# Design review: a nanobody against a DUF2442 domain-containing protein

The site on this gammaproteobacterial DUF2442 domain-containing protein posed a mixed chemical problem. Leucines and prolines lay close to acidic side chains and accessible backbone, so a binder had to cover nonpolar surface while accommodating polar groups that would otherwise bond to water. All structures and binding changes described here were predicted by computation, and none was observed experimentally.

Target sequence: MTLPKVSTVIAKPGYILVLKFTDGKTGEVCIAESLHGPLFEPLRKPENFLLAAVDDFGAVYWPLPECNHTPDYAPDALYRMLG

Starting nanobody: QVQLQESGGGLVQAGGSLRLTCALSERISDNYLLGWFRQPPGKEREFVASLLVRYDLTHYTDSVKGRFTISRDNAENTLYLQMNSLKTEDTAVYYCAAINLGVRSKRGPFAYWGQGTQVTVSS

Computed backbone of the complex, before any changes:
């Protein structure tokens, strides 16, 4: 099984990620329930959450300009959330 | 590939103002996160301000809040940094930067960078 890769992401208010994967699968997921703990709590602020981007490996991450830690979200977890 | 070119740097007395300009080689689409960074003498490059175009959301590092304003002019493909009430610790090379959130790119604070413009604040 090949690892799923995200091709595009757009973050929307309400902790929603609009996703397209390289295999053409698309959909929206709400990740509000994931936004806890030291790594993810900063994403509860809309100005942070809305920065969602995709790296060269197809993982969703948040390029928070002042954080030493870059939150990211596993693309296979996001893929499973779309069903 | 977007190209960025800063201008507007110079020598200014403390308390003064300066406006930096960053020309982009393409239109500022809703997918851009735009930013300003600075590198003080002998220090690491640090974040100053950012503008998330899709939602018109700005963010500033604490040391510049209330003194600096990031803005843009879509008709001119231009990003600005208005710097008021300048202090000697604002002396740095200032860089504009961009990342297109609509495509995959190498991780980093930003993907595309200008060459920098020197700002020197004298007491």
């Amino acid at each position: 099984m090949t690892l799923p890769k995200v091709s595009t992401v757009i973050a929307k208010p309400g902790y929603i990620l609009v996703l397209k994967f390289t295999d053409g699968k698309t959909g929206e997921v709400c990740i509000a329930e994931s936004l806890h703990g030291p790594l993810f709590e900063p994403l509860r602020k809309p100005e942070n959450f809305l920065l969602a981007a995709v790296d060269d490996f197809g993982a969703v991450y948040w390029p928070l300009p002042e954080c030493n830690h870059t939150p990211d979200y596993a693309p296979d977890a996001l893929y499973r959330m779309l069903g | 590939q977007v190209q960025l070119q800063e201008s507007g740097g110079g020598l200014v007395q403390a308390g003064g103002s300066l406006r930096l300009t960053c020309a982009l080689s393409e239109r500022i689409s809703d997918n851009y996160l735009l930013g300003w960074f600075r590198q003080p003498p002998g220090k690491e490059r640090e974040f100053v301000a950012s503008l998330l175009v899709r939602y018109d959301l700005t963010h500033y590092t604490d040391s510049v809040k209330g003194r600096f304003t990031i803005s843009r002019d879509n008709a001119e493909n231009t990003l600005y940094l208005q710097m008021n009430s300048l202090k000697t610790e604002d002396t740095a090379v200032y860089y504009c930067a961009a990342i297109n959130l609509g495509v995959r790119s190498k991780r980093g604070p930003f993907a595309y960078w200008g060459q920098g413009t020197q700002v020197t604040v004298s007491s």

Numbering is sequential along each chain, with no antibody scheme applied. At the start, the binder's CDR2 lay against target I10, P13, L50 and L51, its framework met target P65 and E66, and its CDR3 ran alongside target V54 to D56. Each variant was made from, and compared with, the best design up to that point, called the parent sequence.

## L101K, R104Y and S105T

In brief, the prediction for L101K, R104Y and S105T was far worse. In the parent sequence, L101 had touched target L51 and A53, R104 had met target S7 and V54, and S105 had paired with target backbone. The variant had no reliable pose. Burying a lysine beside nonpolar residues may have been costly, but no replacement was isolated.

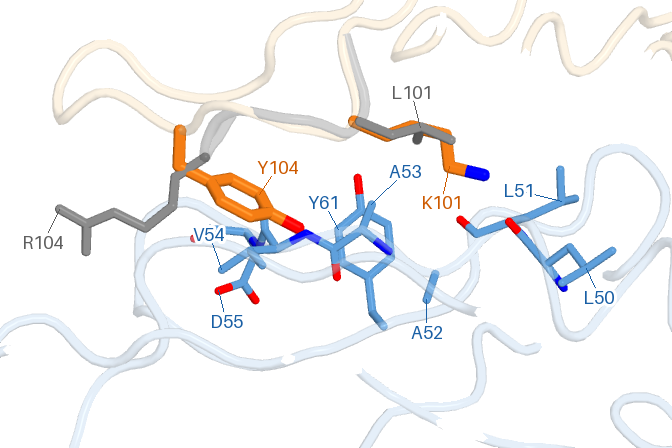
R104Y and L101K are overlaid on the parent pose near target L50 to D55, with old side chains gray, new ones orange and target residues blue. Each close-up shows one of several predicted models, with close polar atoms joined by dashes; some don't hold up in repeat predictions, and the text doesn't count them.

## L101Q, G102Q and S105G

Under L101Q, G102Q and S105G, predicted affinity went up. Binder Q101 exchanged leucine's nonpolar contacts for hydrogen bonds to the backbone of target L50, L51 and A52. Where glycine had only grazed target T8, Q102 rested against it and bonded to the backbone of target V9. Binder G105 kept serine's backbone pairing with target V54 and D56.

Glutamine's amide both donates and accepts hydrogen bonds, which plausibly suited this exposed backbone. All three replacements were carried forward, sharing the credit.

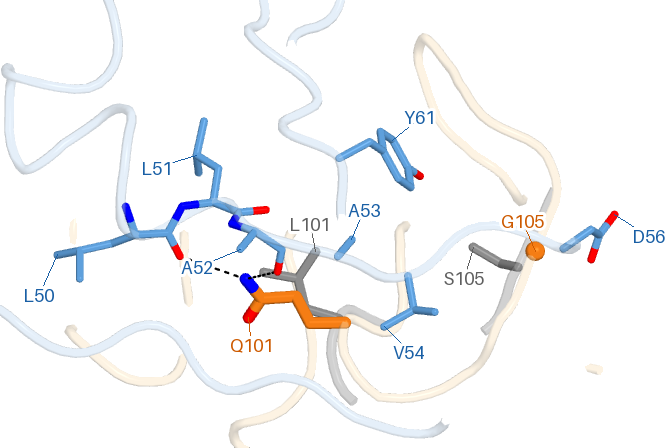
L101Q and S105G are shown with target L50 to V54, D56 and Y61.

## Q101V, Q102M and G108S

Judged against the parent sequence, the modelled hold of the Q101V, Q102M and G108S variant was far looser. No dependable pose emerged. Neither valine nor methionine could reproduce the glutamines' bonds to target backbone, a possible cause. Binder G108 had made no lasting contact, though serine there might have altered the loop.

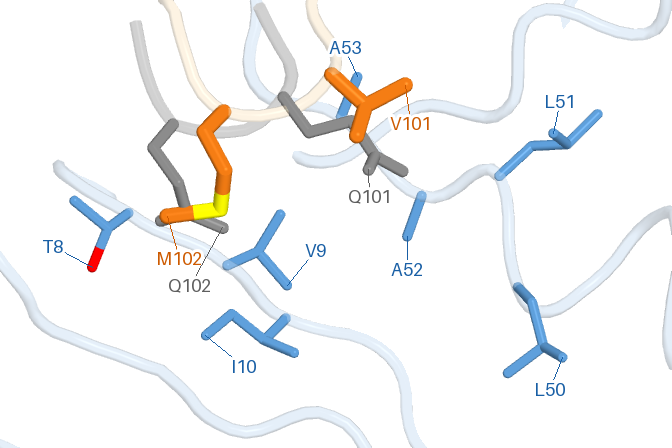
Q101V and Q102M are shown with target T8 to I10 and L50 to A53.

## L52H, Y55R and K106R

Against the parent sequence, the L52H, Y55R and K106R variant lost heavily on predicted affinity. Binder L52 had covered target L50 and L51, and Y55 had lain against target P13 and L50 while bonding to the backbone of target A11. Binder K106 had been peripheral. The variant could not be placed with confidence, so a mismatch between polar replacements and this nonpolar patch remained an inference.

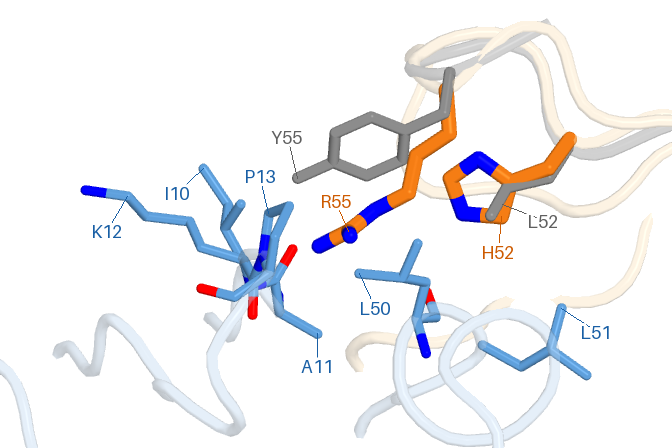
Y55R and L52H are overlaid on the parent pose near target I10 to P13, L50 and L51.

## L33Y

The L33Y variant's predicted grip was tighter than before. Leucine at this CDR1 position had reached target L51, and tyrosine kept that contact while extending to target P63. Aromatic rings sit well against proline, so the added coverage probably explained the gain. Y33 joined the parent sequence.

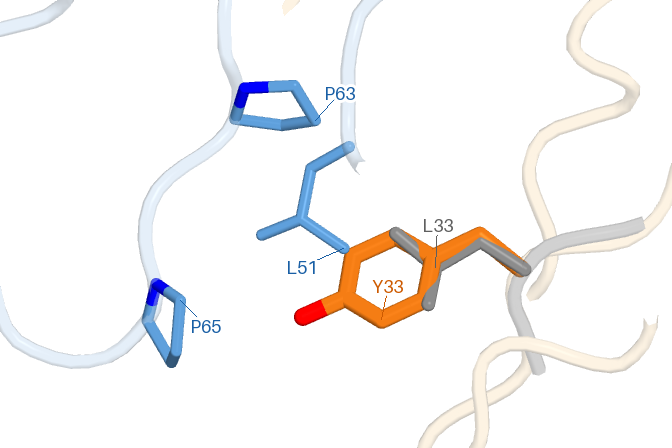
L33Y is shown with target L51, P63 and P65.

## L52N

Summed up briefly, L52N was computed to be far worse. Asparagine gave up leucine's contacts with target L50 and L51 and only brushed target I10 and A11. The binder shifted, separating its Y33 from target P63 and its F47 from target P65 and E66. Nonpolar contact at this CDR2 position apparently helped seat the whole nanobody.

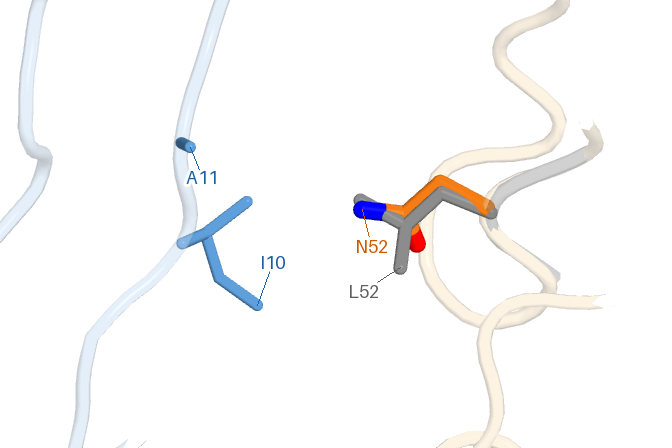
L52N is shown near target I10 and A11, with the parent overlaid on the variant's pose.

## Q101L

Under Q101L, expected affinity went down. Leucine touched target L51 but could not make glutamine's bonds to the backbone of target L50 and A52. Binder Y33 and I99 also lost target P63. This single replacement showed that Q101 mattered in its own right, probably through its amide.

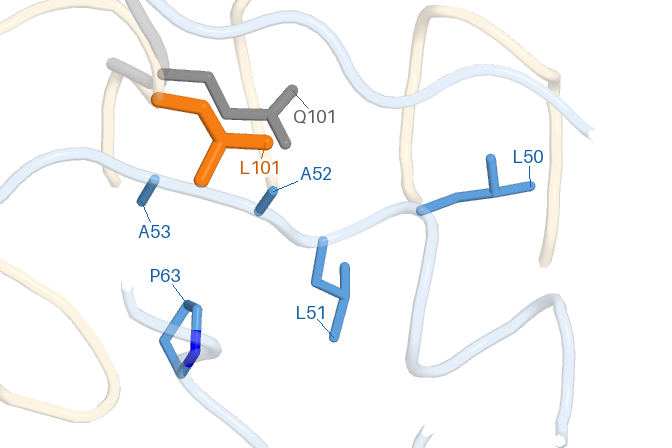
Q101L is shown with target L50 to A53 and P63.

## G105H

Judged against the parent sequence, the G105H variant's predicted hold was neither firmer nor looser. Histidine preserved the backbone pairing with target V54 and D56 and added contact with target Y61, without evident benefit. This CDR3 position seemed to work mainly through its backbone, and glycine stayed.

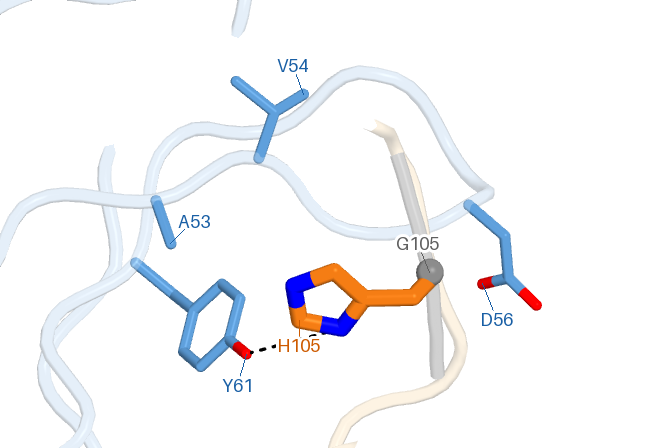
G105H is shown with target A53, V54, D56 and Y61.

## Y55Q

Against the parent sequence, Y55Q lost by a wide margin on computed affinity. Tyrosine had combined contact with target P13 and L50 with a hydrogen bond to the backbone of target A11, and without it no trustworthy pose remained. Glutamine can also hydrogen-bond, so the ring's surface and reach were probably what it lacked.

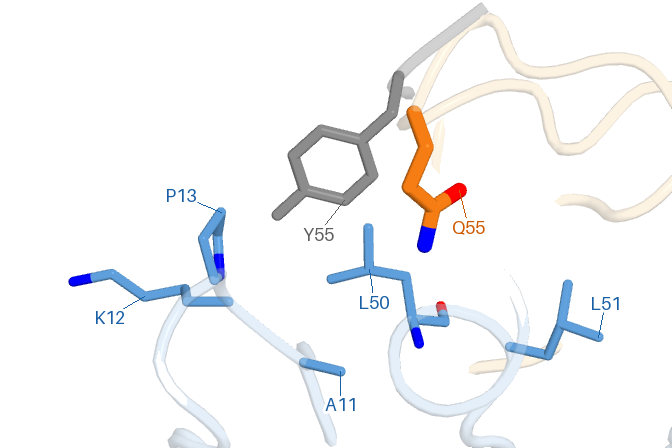
Y55Q is overlaid on the parent pose near target A11 to P13, L50 and L51.

## L52I

The L52I variant's modelled grip was looser than before. Isoleucine still met target L50 and L51, so its own contacts did not explain the loss. Elsewhere, binder H59 left target P65 and gained target E47, while binder Q102 lost target T8. Branching nearer the backbone may have disturbed the fit.

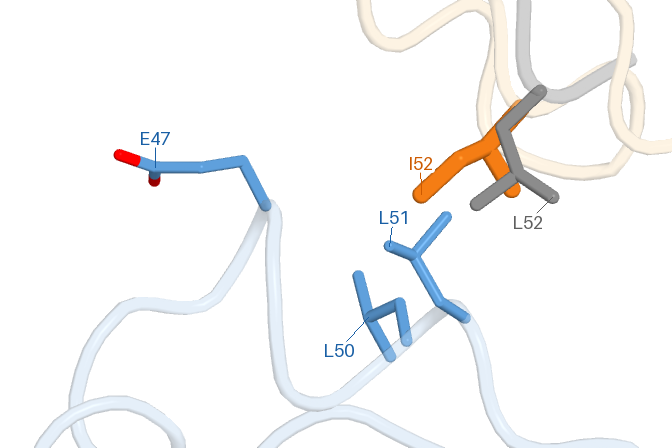
L52I is shown with target E47, L50 and L51.

## Y33L, Q101L and Q102G

In a word, the prediction for Y33L, Q101L and Q102G was worse. These returns to the starting residues removed the tyrosine's contact with target P63, Q101's bonds to target backbone, and Q102's fit against target T8 and I10. Both leucines still touched target L51, which apparently did not compensate.

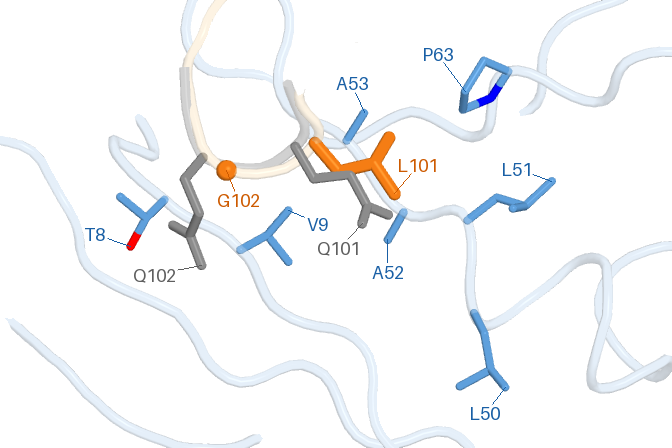
Q101L and Q102G are shown with target T8, V9, L50 to A53 and P63.

## V103G

Under V103G, predicted affinity rose. Valine had only skimmed target V54, and glycine made no persistent contact, but its CDR3 neighbours rearranged. Binder Q101 gained contact with target A53 and backbone pairing with target V54, a pairing that binder G105 lost. Binder R104 gained a backbone bond to target D56.

Glycine's flexibility probably let the loop settle more favorably along the target strand. G103 was carried forward.

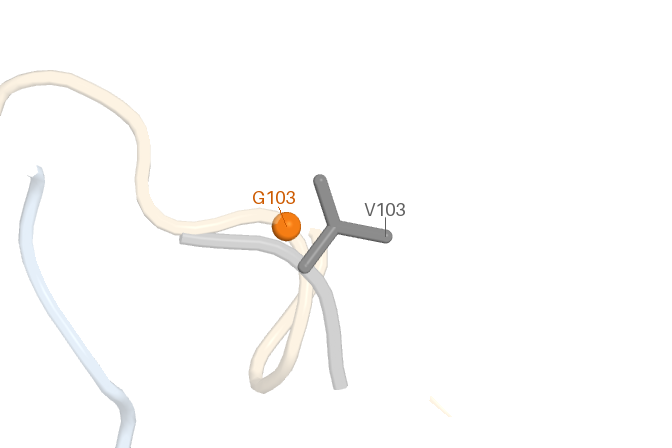
V103G is shown with no target residue near enough to draw.

## R107V

Judged against the parent sequence, the R107V variant's computed hold was about the same. Arginine at this CDR3 position had formed salt bridges with target D55 and D72 and leaned on target Y61, whereas valine scarcely reached target D56. The contacts did not explain the tie, although exposed salt bridges often repay little more than the cost of shedding water. R107 was retained.

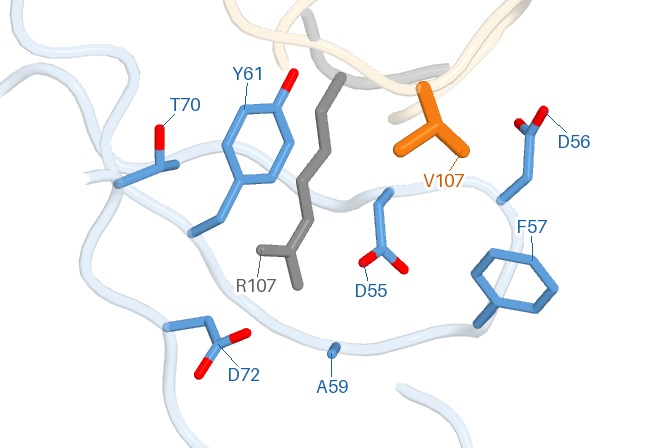
R107V is shown with target residues including D55, D56, Y61 and D72.

## Q101L, Q102G and G105A

Against the parent sequence, the Q101L, Q102G and G105A variant lost badly on predicted affinity. It adopted a different pose, with L101 against target A53 and P63, G102 without stable contact, and the backbone of A105 bonded to target Y61 instead of D56. Removing both amides may have unmoored CDR3, though alanine's share could not be separated.

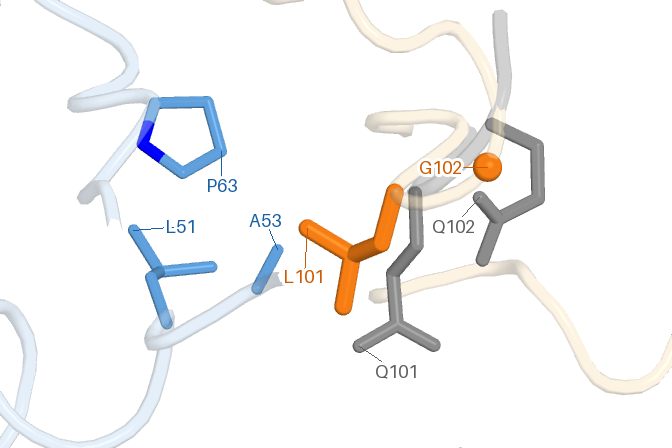
Q101L and Q102G are shown near target L51, A53 and P63, with the parent overlaid on the variant's pose.

## Q101L with G103 in place

With Q101L made in the newer parent sequence, the expected grip was looser than before. Leucine kept the contact with target A53 and the backbone pairing with target V54, but lost the bonds to target L50, L51 and A52. Binder Y33 and I99 again left target P63. Main-chain pairing seemed unable to stand in for the amide.

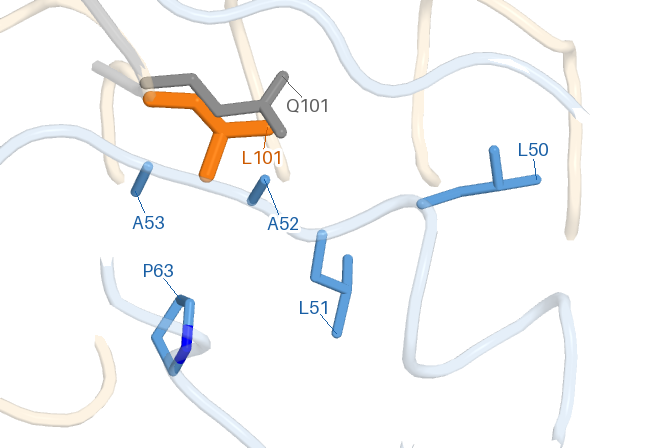
Q101L is shown beside target L50 to A53 and P63.

## Y55L, H59Y and R107N

The short verdict on Y55L, H59Y and R107N was a far worse prediction. No credible pose was found. The replacements put at risk Y55's bond to target A11, H59's contacts with target P65 and E66, and R107's salt bridges. Earlier single replacements made position 55 a likelier cause than 107, but H59Y was never tested alone.

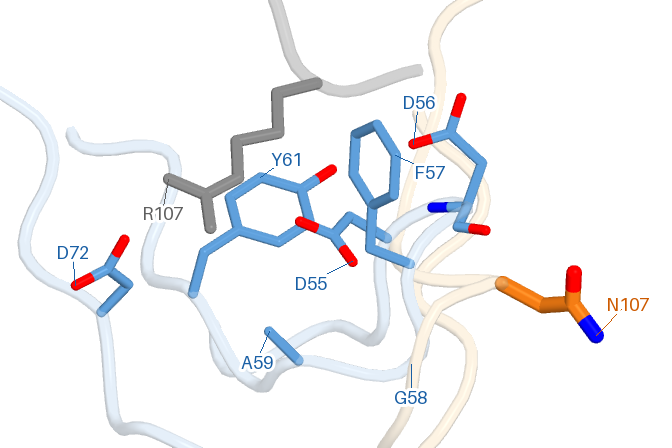
R107N is overlaid on the parent pose near target D55 to A59, Y61 and D72.

## Y33F, L52M and Y55R

Under Y33F, L52M and Y55R, modelled affinity fell sharply. The original residues had together covered target P13, L50, L51 and P63, and the variant's placement was too uncertain to assign new contacts. Losing Y55 could have sufficed, so little could be concluded about phenylalanine or methionine.

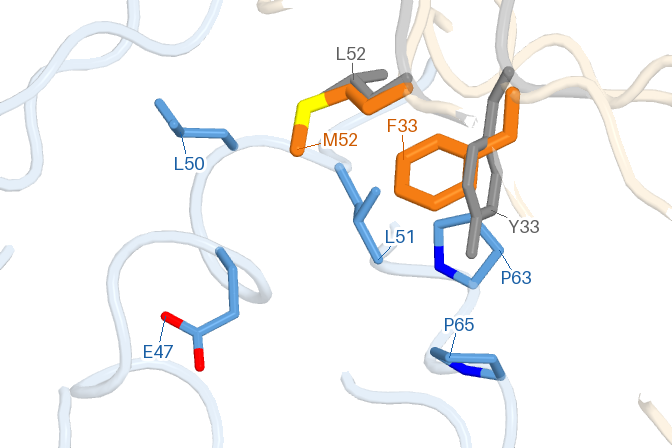
Y33F and L52M are overlaid on the parent pose near target E47, L50, L51, P63 and P65.

## I99V

Judged against the parent sequence, the I99V variant's predicted hold was essentially unchanged. The shorter CDR3 side chain still reached target P63, suggesting that isoleucine's extra carbon was dispensable. Backbone bonds from binder R104 and G105 to target D56 disappeared without an evident penalty. I99 stayed.

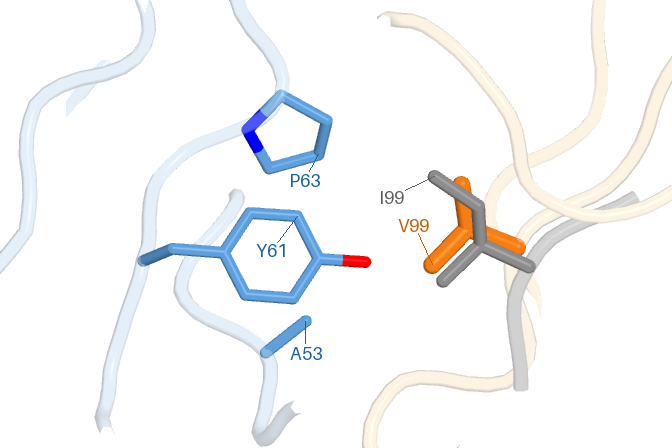
I99V is shown with target A53, Y61 and P63.

## Q102V

Against the parent sequence, Q102V lost on predicted affinity. Valine still touched target T8 but gave up target V9, including the hydrogen bond to its backbone. Binder R104 also lost its bond to target D56, but neutral variants had shared that loss, leaving glutamine's reach and amide as the likelier explanation.

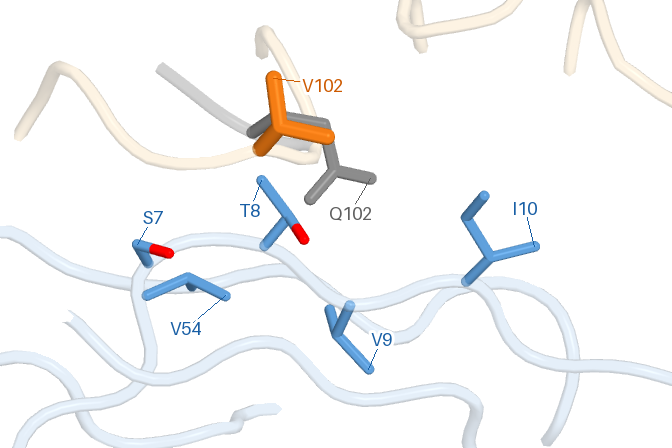
Q102V is shown with target S7 to I10 and V54.

## L33Y, L101Q, G102Q, V103G and S105G together

The best design was the V103G variant, which also carried L33Y, L101Q, G102Q and S105G. It was predicted to bind far better than the starting nanobody, and its interface was modelled with confidence.

Final sequence: QVQLQESGGGLVQAGGSLRLTCALSERISDNYYLGWFRQPPGKEREFVASLLVRYDLTHYTDSVKGRFTISRDNAENTLYLQMNSLKTEDTAVYYCAAINQQGRGKRGPFAYWGQGTQVTVSS

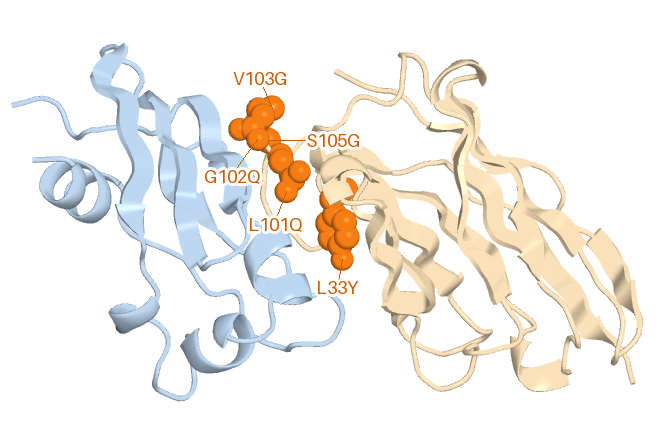
The whole complex is shown with the target pale blue, the binder pale orange and the side chains that differ from the start as orange spheres.

## What this target wants from a binder

The predictions favored nonpolar cover for the target's leucines and prolines: binder L52 on target L50 and L51, binder Y33 across target L51 and P63, and binder Y55 on target P13 and L50 with a bond to A11. For the exposed backbone at target L50 to A52 and V9, they favored glutamines at binder 101 and 102, with glycine at 103 apparently helping the loop to fit.

Binder positions 99, 105 and 107 were more forgiving, accepting valine, histidine and valine respectively. Binder F47, H59 and T61 met the target around P65 and E66, but their individual importance remained untested. The predictions argued against replacing Y55, putting a polar or β-branched residue at binder 52, or trading either glutamine for a hydrophobic side chain.